Researcher: The target is a bacterial YdhG-like domain-containing protein, possibly just one domain of it. Its binding site spans strands, loops and helices, and the binder is a nanobody.

Target sequence: MGKIKNPQVAKVFNNYPSHLRQKLMLLRQLVLDVASEHKISDTLEETLKWGEPSYLTKTGSTVRIDWKSSAPEQYAMYFHCQTRLLDTFKELYSDKLKFEGNRAIIFHQDDEIPIDEVKHCILLSLTYHDRKHLTMLGI

Starting nanobody: QLQLVESGGGLVQAGGSMRLSCAASRNIRGYIMGWHRQAPGKQRELVAKIEDRVPDYADSVKGRFTISRDNTKNTVYLQMNSLKVEDTAVYYCAAEDYLTGPFYWGQGTQVTVSS

Folding the sequences together gives this model.
Amino acid sequence: MGKIKNPQVAKVFNNYPSHLRQKLMLLRQLVLDVASEHKISDTLEETLKWGEPSYLTKTGSTVRIDWKSSAPEQYAMYFHCQTRLLDTFKELYSDKLKFEGNRAIIFHQDDEIPIDEVKHCILLSLTYHDRKHLTMLGI
Amino acid sequence: QLQLVESGGGLVQAGGSMRLSCAASRNIRGYIMGWHRQAPGKQRELVAKIEDRVPDYADSVKGRFTISRDNTKNTVYLQMNSLKVEDTAVYYCAAEDYLTGPFYWGQGTQVTVSS
């Protein structure tokens, strides 16, 4: 499991409630796994945007993850709404994933994460620039 | 290139109110818009952001500050109520495009809250 090199990002993870931190660290690991498996780790940047752990590539749109105290039993992965990525995600995975508006996949703290489905969503975001002109992002 | 210009800052007494505006040079539909602030000797920190129509606030300002956007005027607002001396800072408008890249930042506007 990769260490968090950015100390500002590490501080945010350390401040999550411990059981949510474990879940958010799993989401982080899925981002790293997708980047490694698709040979885009060299361009992957881990930083904060809007105070949220954020994952950027040169070929994609930013993936963010966070937990909000206003909804203490859930956590989320965020995608920029202008990309329309969630339209594709809803078409593919409405039976496996829960969504909030056009910007978030929502996870309840007690649910297992659908690993393969989430990794596919991450890939679509991290490679978005390569896919944005294709019908259904080329799936 | 998106340019952001803040206005509305100044001097206000504690307990007072102030409204900041951020005028954008282009259509801001689809951007995540927000405000950060930087007090002397401190790091820049998030104050508020708005994505689509969903606002989010730092804990230190929740219940006192309200962010809003008017896409027809390409403008973002920060309404600041019940101001405290601790709110004294330079306030920066920020925008994030859906394409990969850094934030766009304004030049900042000073807010000074006197006791």

How do the two meet?

Modeller: Every structure and outcome here is computed, with nothing measured in a lab. Numbering runs sequentially along each chain, without an antibody scheme. Target Trp50 lies against binder Ile32, His36, Leu46, Lys49, Ala94, Glu96 and Phe103. The binder's CDR2 loop faces target Arg64, Lys68 and Arg103, while CDR3 reaches target His80 and His129. Each trial modifies the incumbent, the best design so far.

Researcher: In which direction do Asp97Lys and Thr100Tyr together push binding?

Modeller: Sharply downward, by prediction, so both are dropped. In the starting CDR3, Asp97 only grazes target His80, and Thr100 makes a backbone hydrogen bond to target His129. The variant cannot be placed reliably on the target. The charge reversal, the bulky ring or both could be responsible.

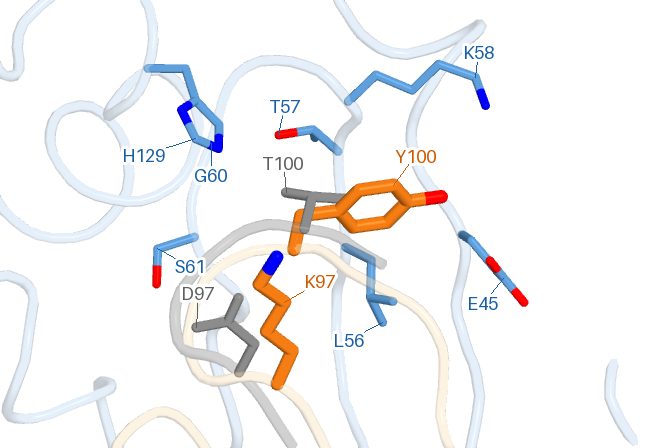
Asp97Lys and Thr100Tyr near target Leu56, Ser61 and His129, with old side chains gray, new ones orange and target residues blue. The close-ups each come from a single predicted structure, whose polar contacts are dashed; the text counts only contacts that most of the models share.

Researcher: Up, down or flat: how does Glu51Asp affect binding?

Modeller: Down, in the prediction, and the incumbent stays. Glu51 in CDR2 forms salt bridges with target Arg64 and Arg103 and rests against the latter. The variant's position is uncertain, but aspartate keeps the charge while being one carbon shorter, which suggests that reach matters.

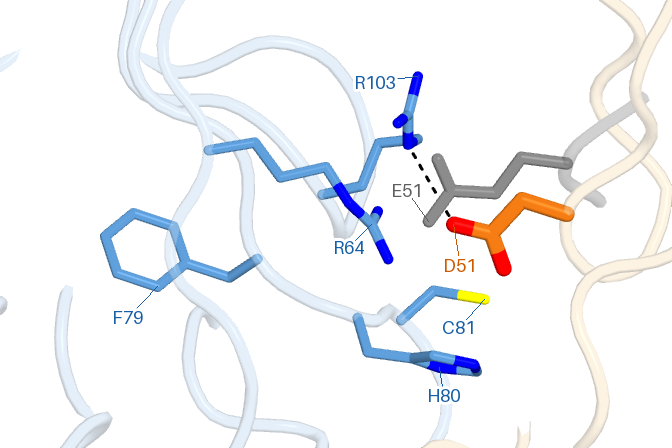
Glu51Asp beside target Arg64 and Arg103.

Researcher: What does Tyr98Leu do to binding?

Modeller: It weakens predicted binding, so tyrosine remains. This CDR3 residue nestles among target His80, Gln82, Thr83 and Tyr128, with a backbone hydrogen bond to target Ser61. No dependable arrangement emerges for leucine, which probably cannot cover the same surface as a broad, flat ring.

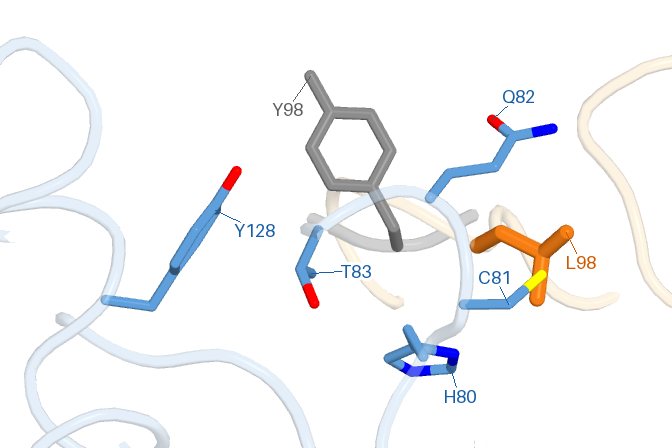
Tyr98Leu among target His80, Gln82, Thr83 and Tyr128.

Researcher: Is Thr100Asp harmful or helpful?

Modeller: Helpful, according to the prediction, and the variant becomes the incumbent. Threonine's backbone bond to target His129 gives way to a salt bridge with target Lys49, contact with target Ser61 and hydrogen bonds to target Thr62, including its backbone. Binder Gly101 loses its backbone bond to that lysine, but the carboxylate's new partners plausibly outweigh the loss.

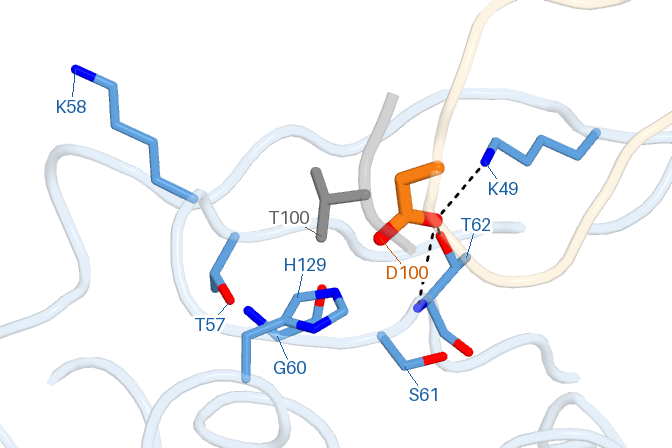
Thr100Asp with target Lys49, Ser61, Thr62 and His129.

Researcher: Does Leu99Trp combined with Asp100Thr enhance binding?

Modeller: Yes, it enhances modelled binding, and both mutations carry forward. Binder Trp99 leans on target His129, as leucine did. The restored Thr100 gives up aspartate's contacts, instead touching target Leu56 and hydrogen bonding to the backbones of target Thr57 and Gly60. Elsewhere, binder Asp52, Asp97 and Tyr98 gain hydrogen bonds to target Asn102, His80 and Ser61 respectively, while binder Gly30 loses its bond to target His80.

This incumbent differs from the start only by Leu99Trp, so tryptophan accounts for the gain over that design. Its larger ring may settle CDR3 into a better position.

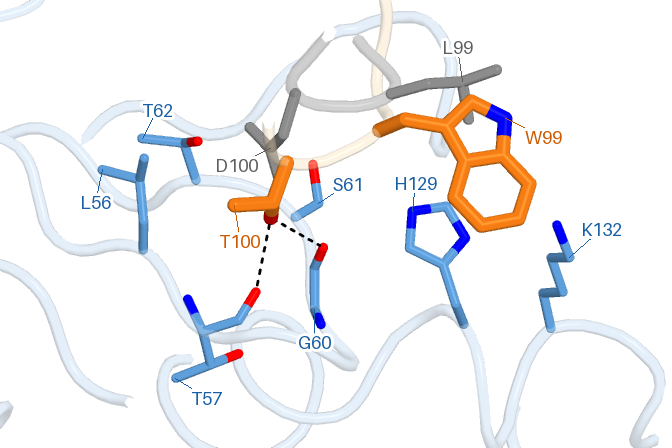
Leu99Trp and Asp100Thr near target Leu56, Thr57, Gly60 and His129.

Researcher: Suppose Asp97Ser is introduced. What happens to binding?

Modeller: Predicted binding decreases greatly, so Asp97 stays. In the incumbent it bonds to target His80 through its backbone, which serine could also do, yet the variant has no trustworthy placement. The contacts don't explain this loss; perhaps aspartate helps shape CDR3.

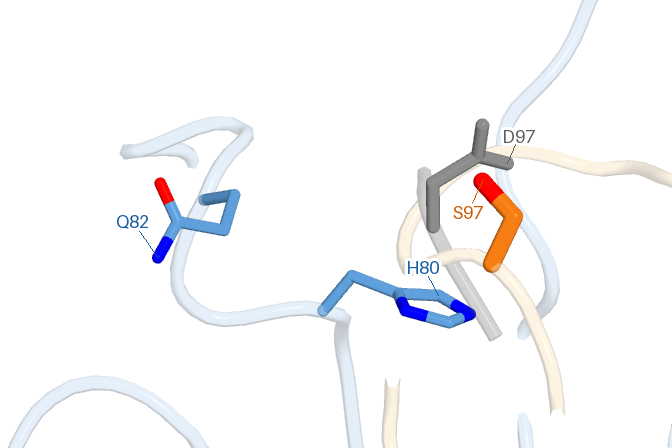
Asp97Ser beside target His80 and Gln82.

Researcher: Which way do Ala94Met and Asp97Leu push binding?

Modeller: Steeply downward in the prediction, and neither is kept. Binder Ala94 sits against target Trp50, and binder Asp97 has that backbone bond to target His80. Methionine might crowd the tryptophan, and leucine might disturb the loop. With paired mutations and no reliable complex, the blame cannot be divided.

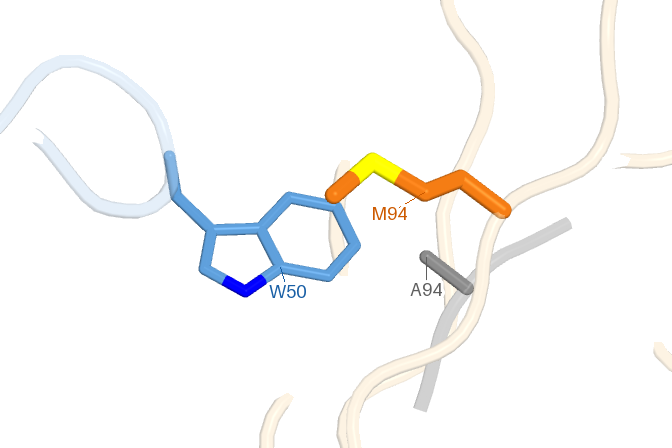
Ala94Met next to target Trp50.

Researcher: Is binding up, down or flat with Glu51Ile?

Modeller: Far down, as computed, leaving the incumbent in place. The variant's geometry is unresolved, but isoleucine cannot replace glutamate's salt bridges to target Arg64 and Arg103. Taken with Glu51Asp, this suggests that the arginines favor both a negative charge and enough length to deliver it.

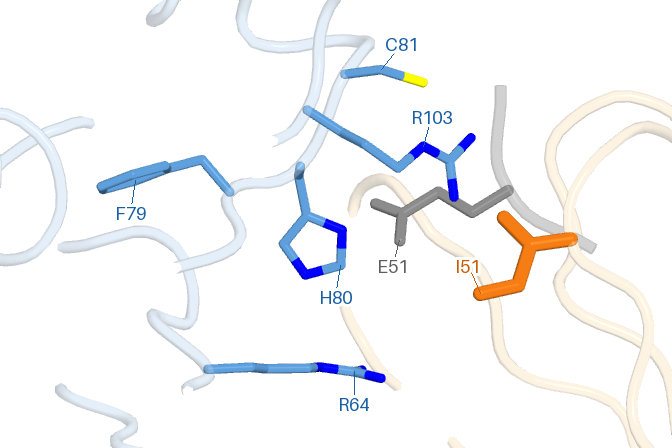
Glu51Ile with target Arg64, His80 and Arg103.

Researcher: What does Tyr98Asn do to binding?

Modeller: It is predicted to weaken binding and is set aside. In this incumbent, Tyr98 lies against target His80, Gln82, Thr83, Tyr128 and His129, with backbone bonds to target Ser61, Gln82 and His129. Asparagine touches and hydrogen bonds to His80 alone.

Other contacts shift too. Binder Glu51 trades packing against target Arg103 for contact with target Cys81, binder Trp99 meets target Lys49, and binder Ile32 leaves target His80. The additions apparently fail to make up for the missing ring.

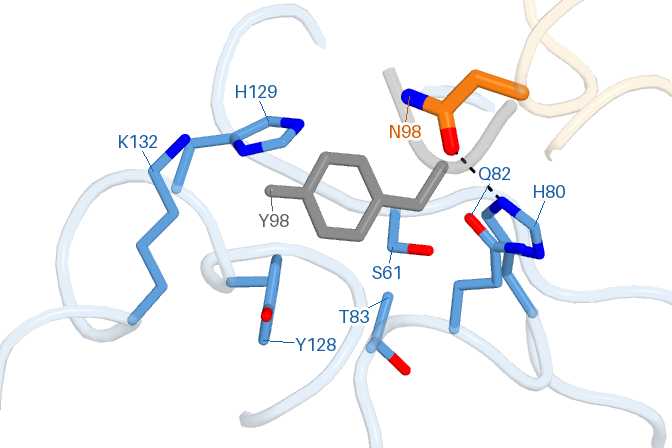
Tyr98Asn among target His80, Gln82, Tyr128 and His129.

Researcher: Is Asp52Thr harmful or helpful?

Modeller: Very harmful, the prediction says, so the incumbent holds. Asp52 in CDR2 touches target Cys81 and hydrogen bonds to the backbone of target Asn102. The variant finds no convincing fit. A carboxylate is a good hydrogen bond acceptor, and neutral, branched threonine may be a poor substitute beside this target loop.

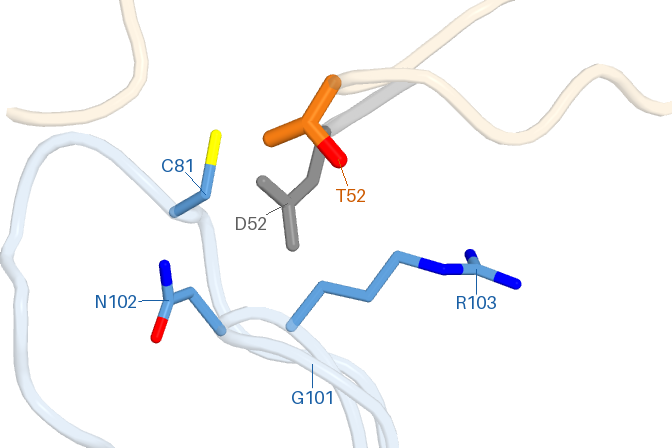
Asp52Thr laid onto the earlier design's pose, near target Cys81 and Asn102.

Researcher: Does Val54Ile enhance binding?

Modeller: Yes, predicted binding improves, making this the incumbent. Val54 in CDR2 touches target Arg103, and isoleucine keeps that contact while also reaching target Glu100. Charged side chains have hydrocarbon stems, and the extra carbon probably covers these better. Binder Asp56 also leaves target Lys68 to form a salt bridge with target Arg103, which may contribute.

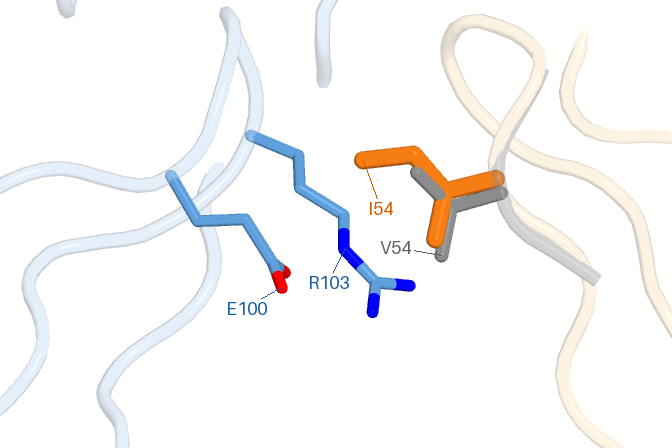
Val54Ile beside target Glu100 and Arg103.

Researcher: If Asp52Ile goes in, what happens to binding?

Modeller: Computed binding falls steeply, and aspartate is retained. Binder Asp52 now rests against both target Cys81 and Asn102, still bonding to the latter's backbone. Where the variant sits is unclear, but isoleucine's side chain cannot hydrogen bond. Like threonine, it removes the charge and branches close to the backbone, and either feature could matter.

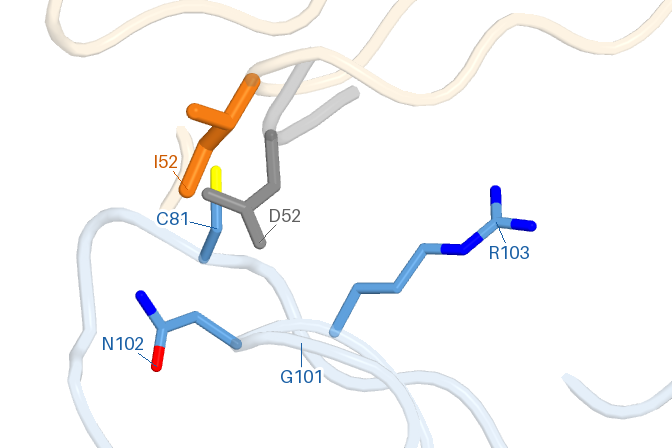
Asp52Ile superimposed on the earlier design's pose, with target Cys81, Gly101, Asn102 and Arg103.

Researcher: In which direction do Ala94Ile and Tyr98Asn move binding?

Modeller: A long way downward, by prediction, so both are discarded. The mutations replace the small alanine against target Trp50 and the ring spanning target His80 and Tyr128, and no credible complex results. Tyr98Asn alone is unfavorable in an earlier incumbent. Isoleucine may add crowding, but its effect is not isolated.

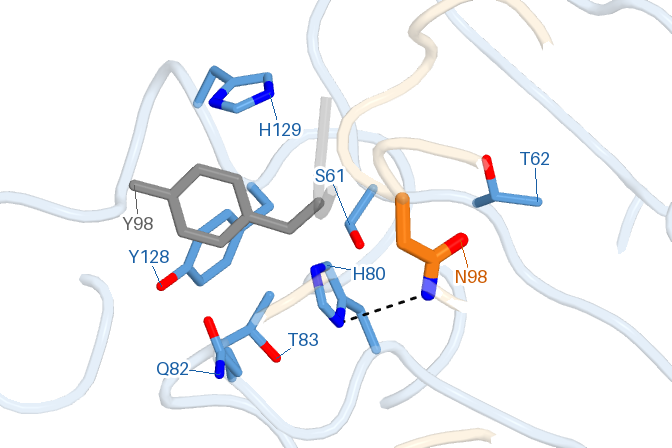
Tyr98Asn near target Ser61, His80, Gln82 and Tyr128.

Researcher: Up, down or flat for Tyr98Gln?

Modeller: Down, by a large predicted margin, and tyrosine stays. Glutamine hydrogen bonds to target His80 and touches it and Gln82, but lacks tyrosine's contacts with target Ser61, Thr83, Tyr128 and His129. Binder Asp52 also parts from target Asn102, and binder Glu51 stops packing against target Arg103, although binder Asp56 regains target Lys68 and binder Trp99 reaches target Tyr128. Since leucine, asparagine and glutamine all fall short, tyrosine's size and shape seem more important than polarity alone.

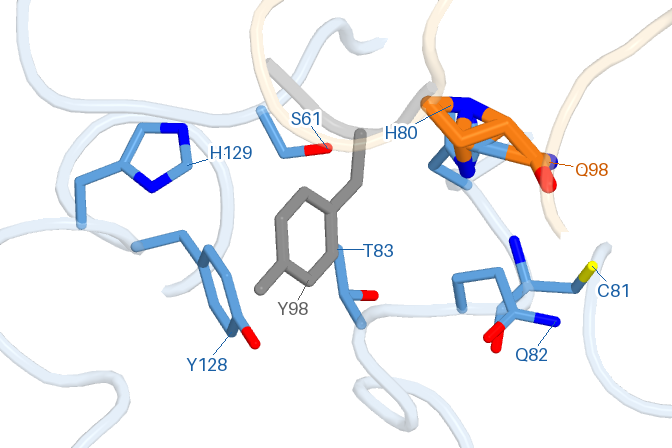
Tyr98Gln among target His80, Gln82, Thr83 and Tyr128.

Researcher: What does Phe103Gly do to binding?

Modeller: It greatly weakens modelled binding, so the incumbent is unchanged. Phe103 in CDR3 lies against target Lys49 and Trp50. The variant's contacts cannot be read with confidence, but glycine removes the whole side chain, probably opening one wall around the tryptophan and loosening the loop.

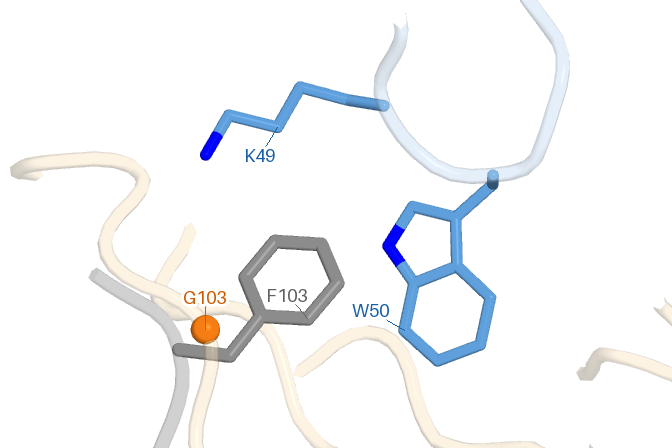
Phe103Gly beside target Lys49 and Trp50.

Researcher: Is Glu96Leu harmful or helpful?

Modeller: Severely harmful, as predicted, and it is not adopted. Binder Glu96 both touches and hydrogen bonds to target Trp50, while its backbone bonds to target His80. The leucine variant has no well-defined placement. Leucine could offer a greasy surface but no acceptor for the tryptophan's ring NH, which may explain the loss.

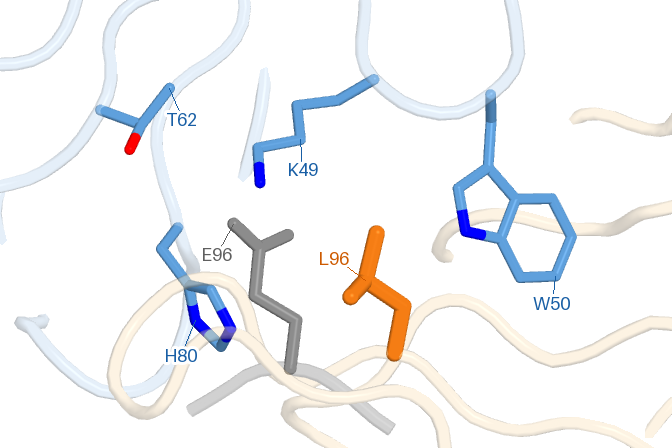
Glu96Leu with target Lys49, Trp50, Thr62 and His80.

Researcher: Suppose Gly34Ile is introduced. What happens to binding?

Modeller: Binding is expected to decrease sharply, so glycine remains. Gly34 in CDR1 only brushes target Trp50, and the variant cannot be positioned with confidence. Glycine may be valuable for the room it leaves, which isoleucine would fill, though an effect on the nanobody's own fold is also possible.

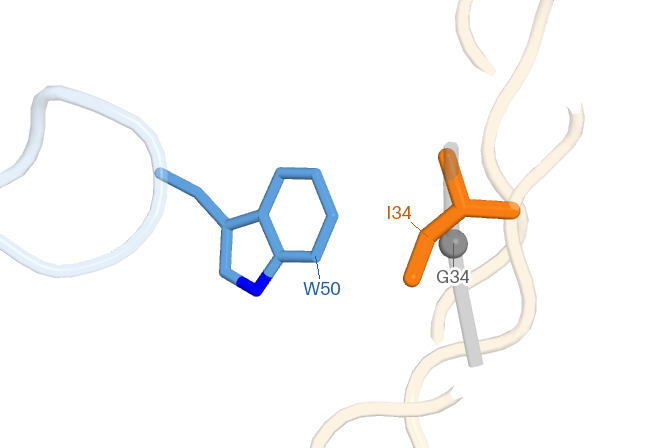
Gly34Ile next to target Trp50.

Researcher: Which design is best overall?

Modeller: The one carrying Val54Ile and Leu99Trp. Its predicted binding is far better than the start's, and its interface is modelled with confidence.

Final nanobody: QLQLVESGGGLVQAGGSMRLSCAASRNIRGYIMGWHRQAPGKQRELVAKIEDRIPDYADSVKGRFTISRDNTKNTVYLQMNSLKVEDTAVYYCAAEDYWTGPFYWGQGTQVTVSS

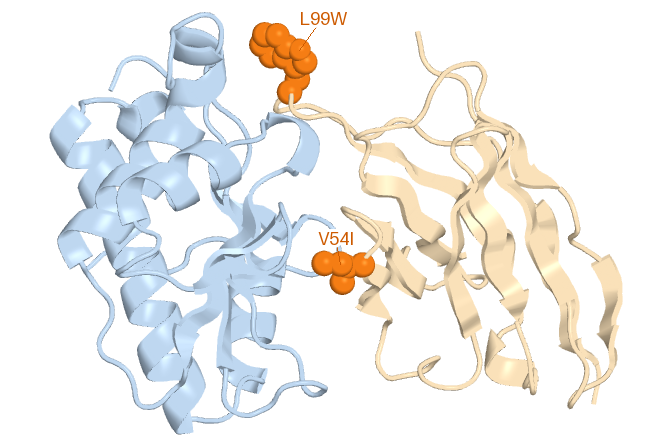
The whole final complex, with the target pale blue, the binder pale orange and the side chains from Val54Ile and Leu99Trp as orange spheres.

Researcher: What does this target want from a binder?

Modeller: The predictions favor a close fit around target Trp50, with binder Phe103 supplying an aromatic wall, Glu96 a hydrogen bond and Gly34, apparently, space. Keeping binder Ala94 small looks prudent, though its replacements appear only in paired mutations.

In CDR2, they favor the long acidic Glu51 against target Arg64 and Arg103, aspartate at binder position 52 beside target Asn102, and isoleucine over valine at binder position 54.

In CDR3, they favor large aromatics: Tyr98 across the patch around target His80 and Tyr128, and Trp99 against target His129. Binder Asp97 is worth keeping despite its modest contact. Binder position 100 accommodates small polar residues, with aspartate preferred alongside Leu99 and threonine present in the best design; aspartate alongside Trp99 is untested.

The changes to avoid, on these predictions, are shortening or neutralizing binder Glu51, replacing the acids at binder positions 52, 96 and 97, removing the rings at binder positions 98 and 103, and crowding target Trp50.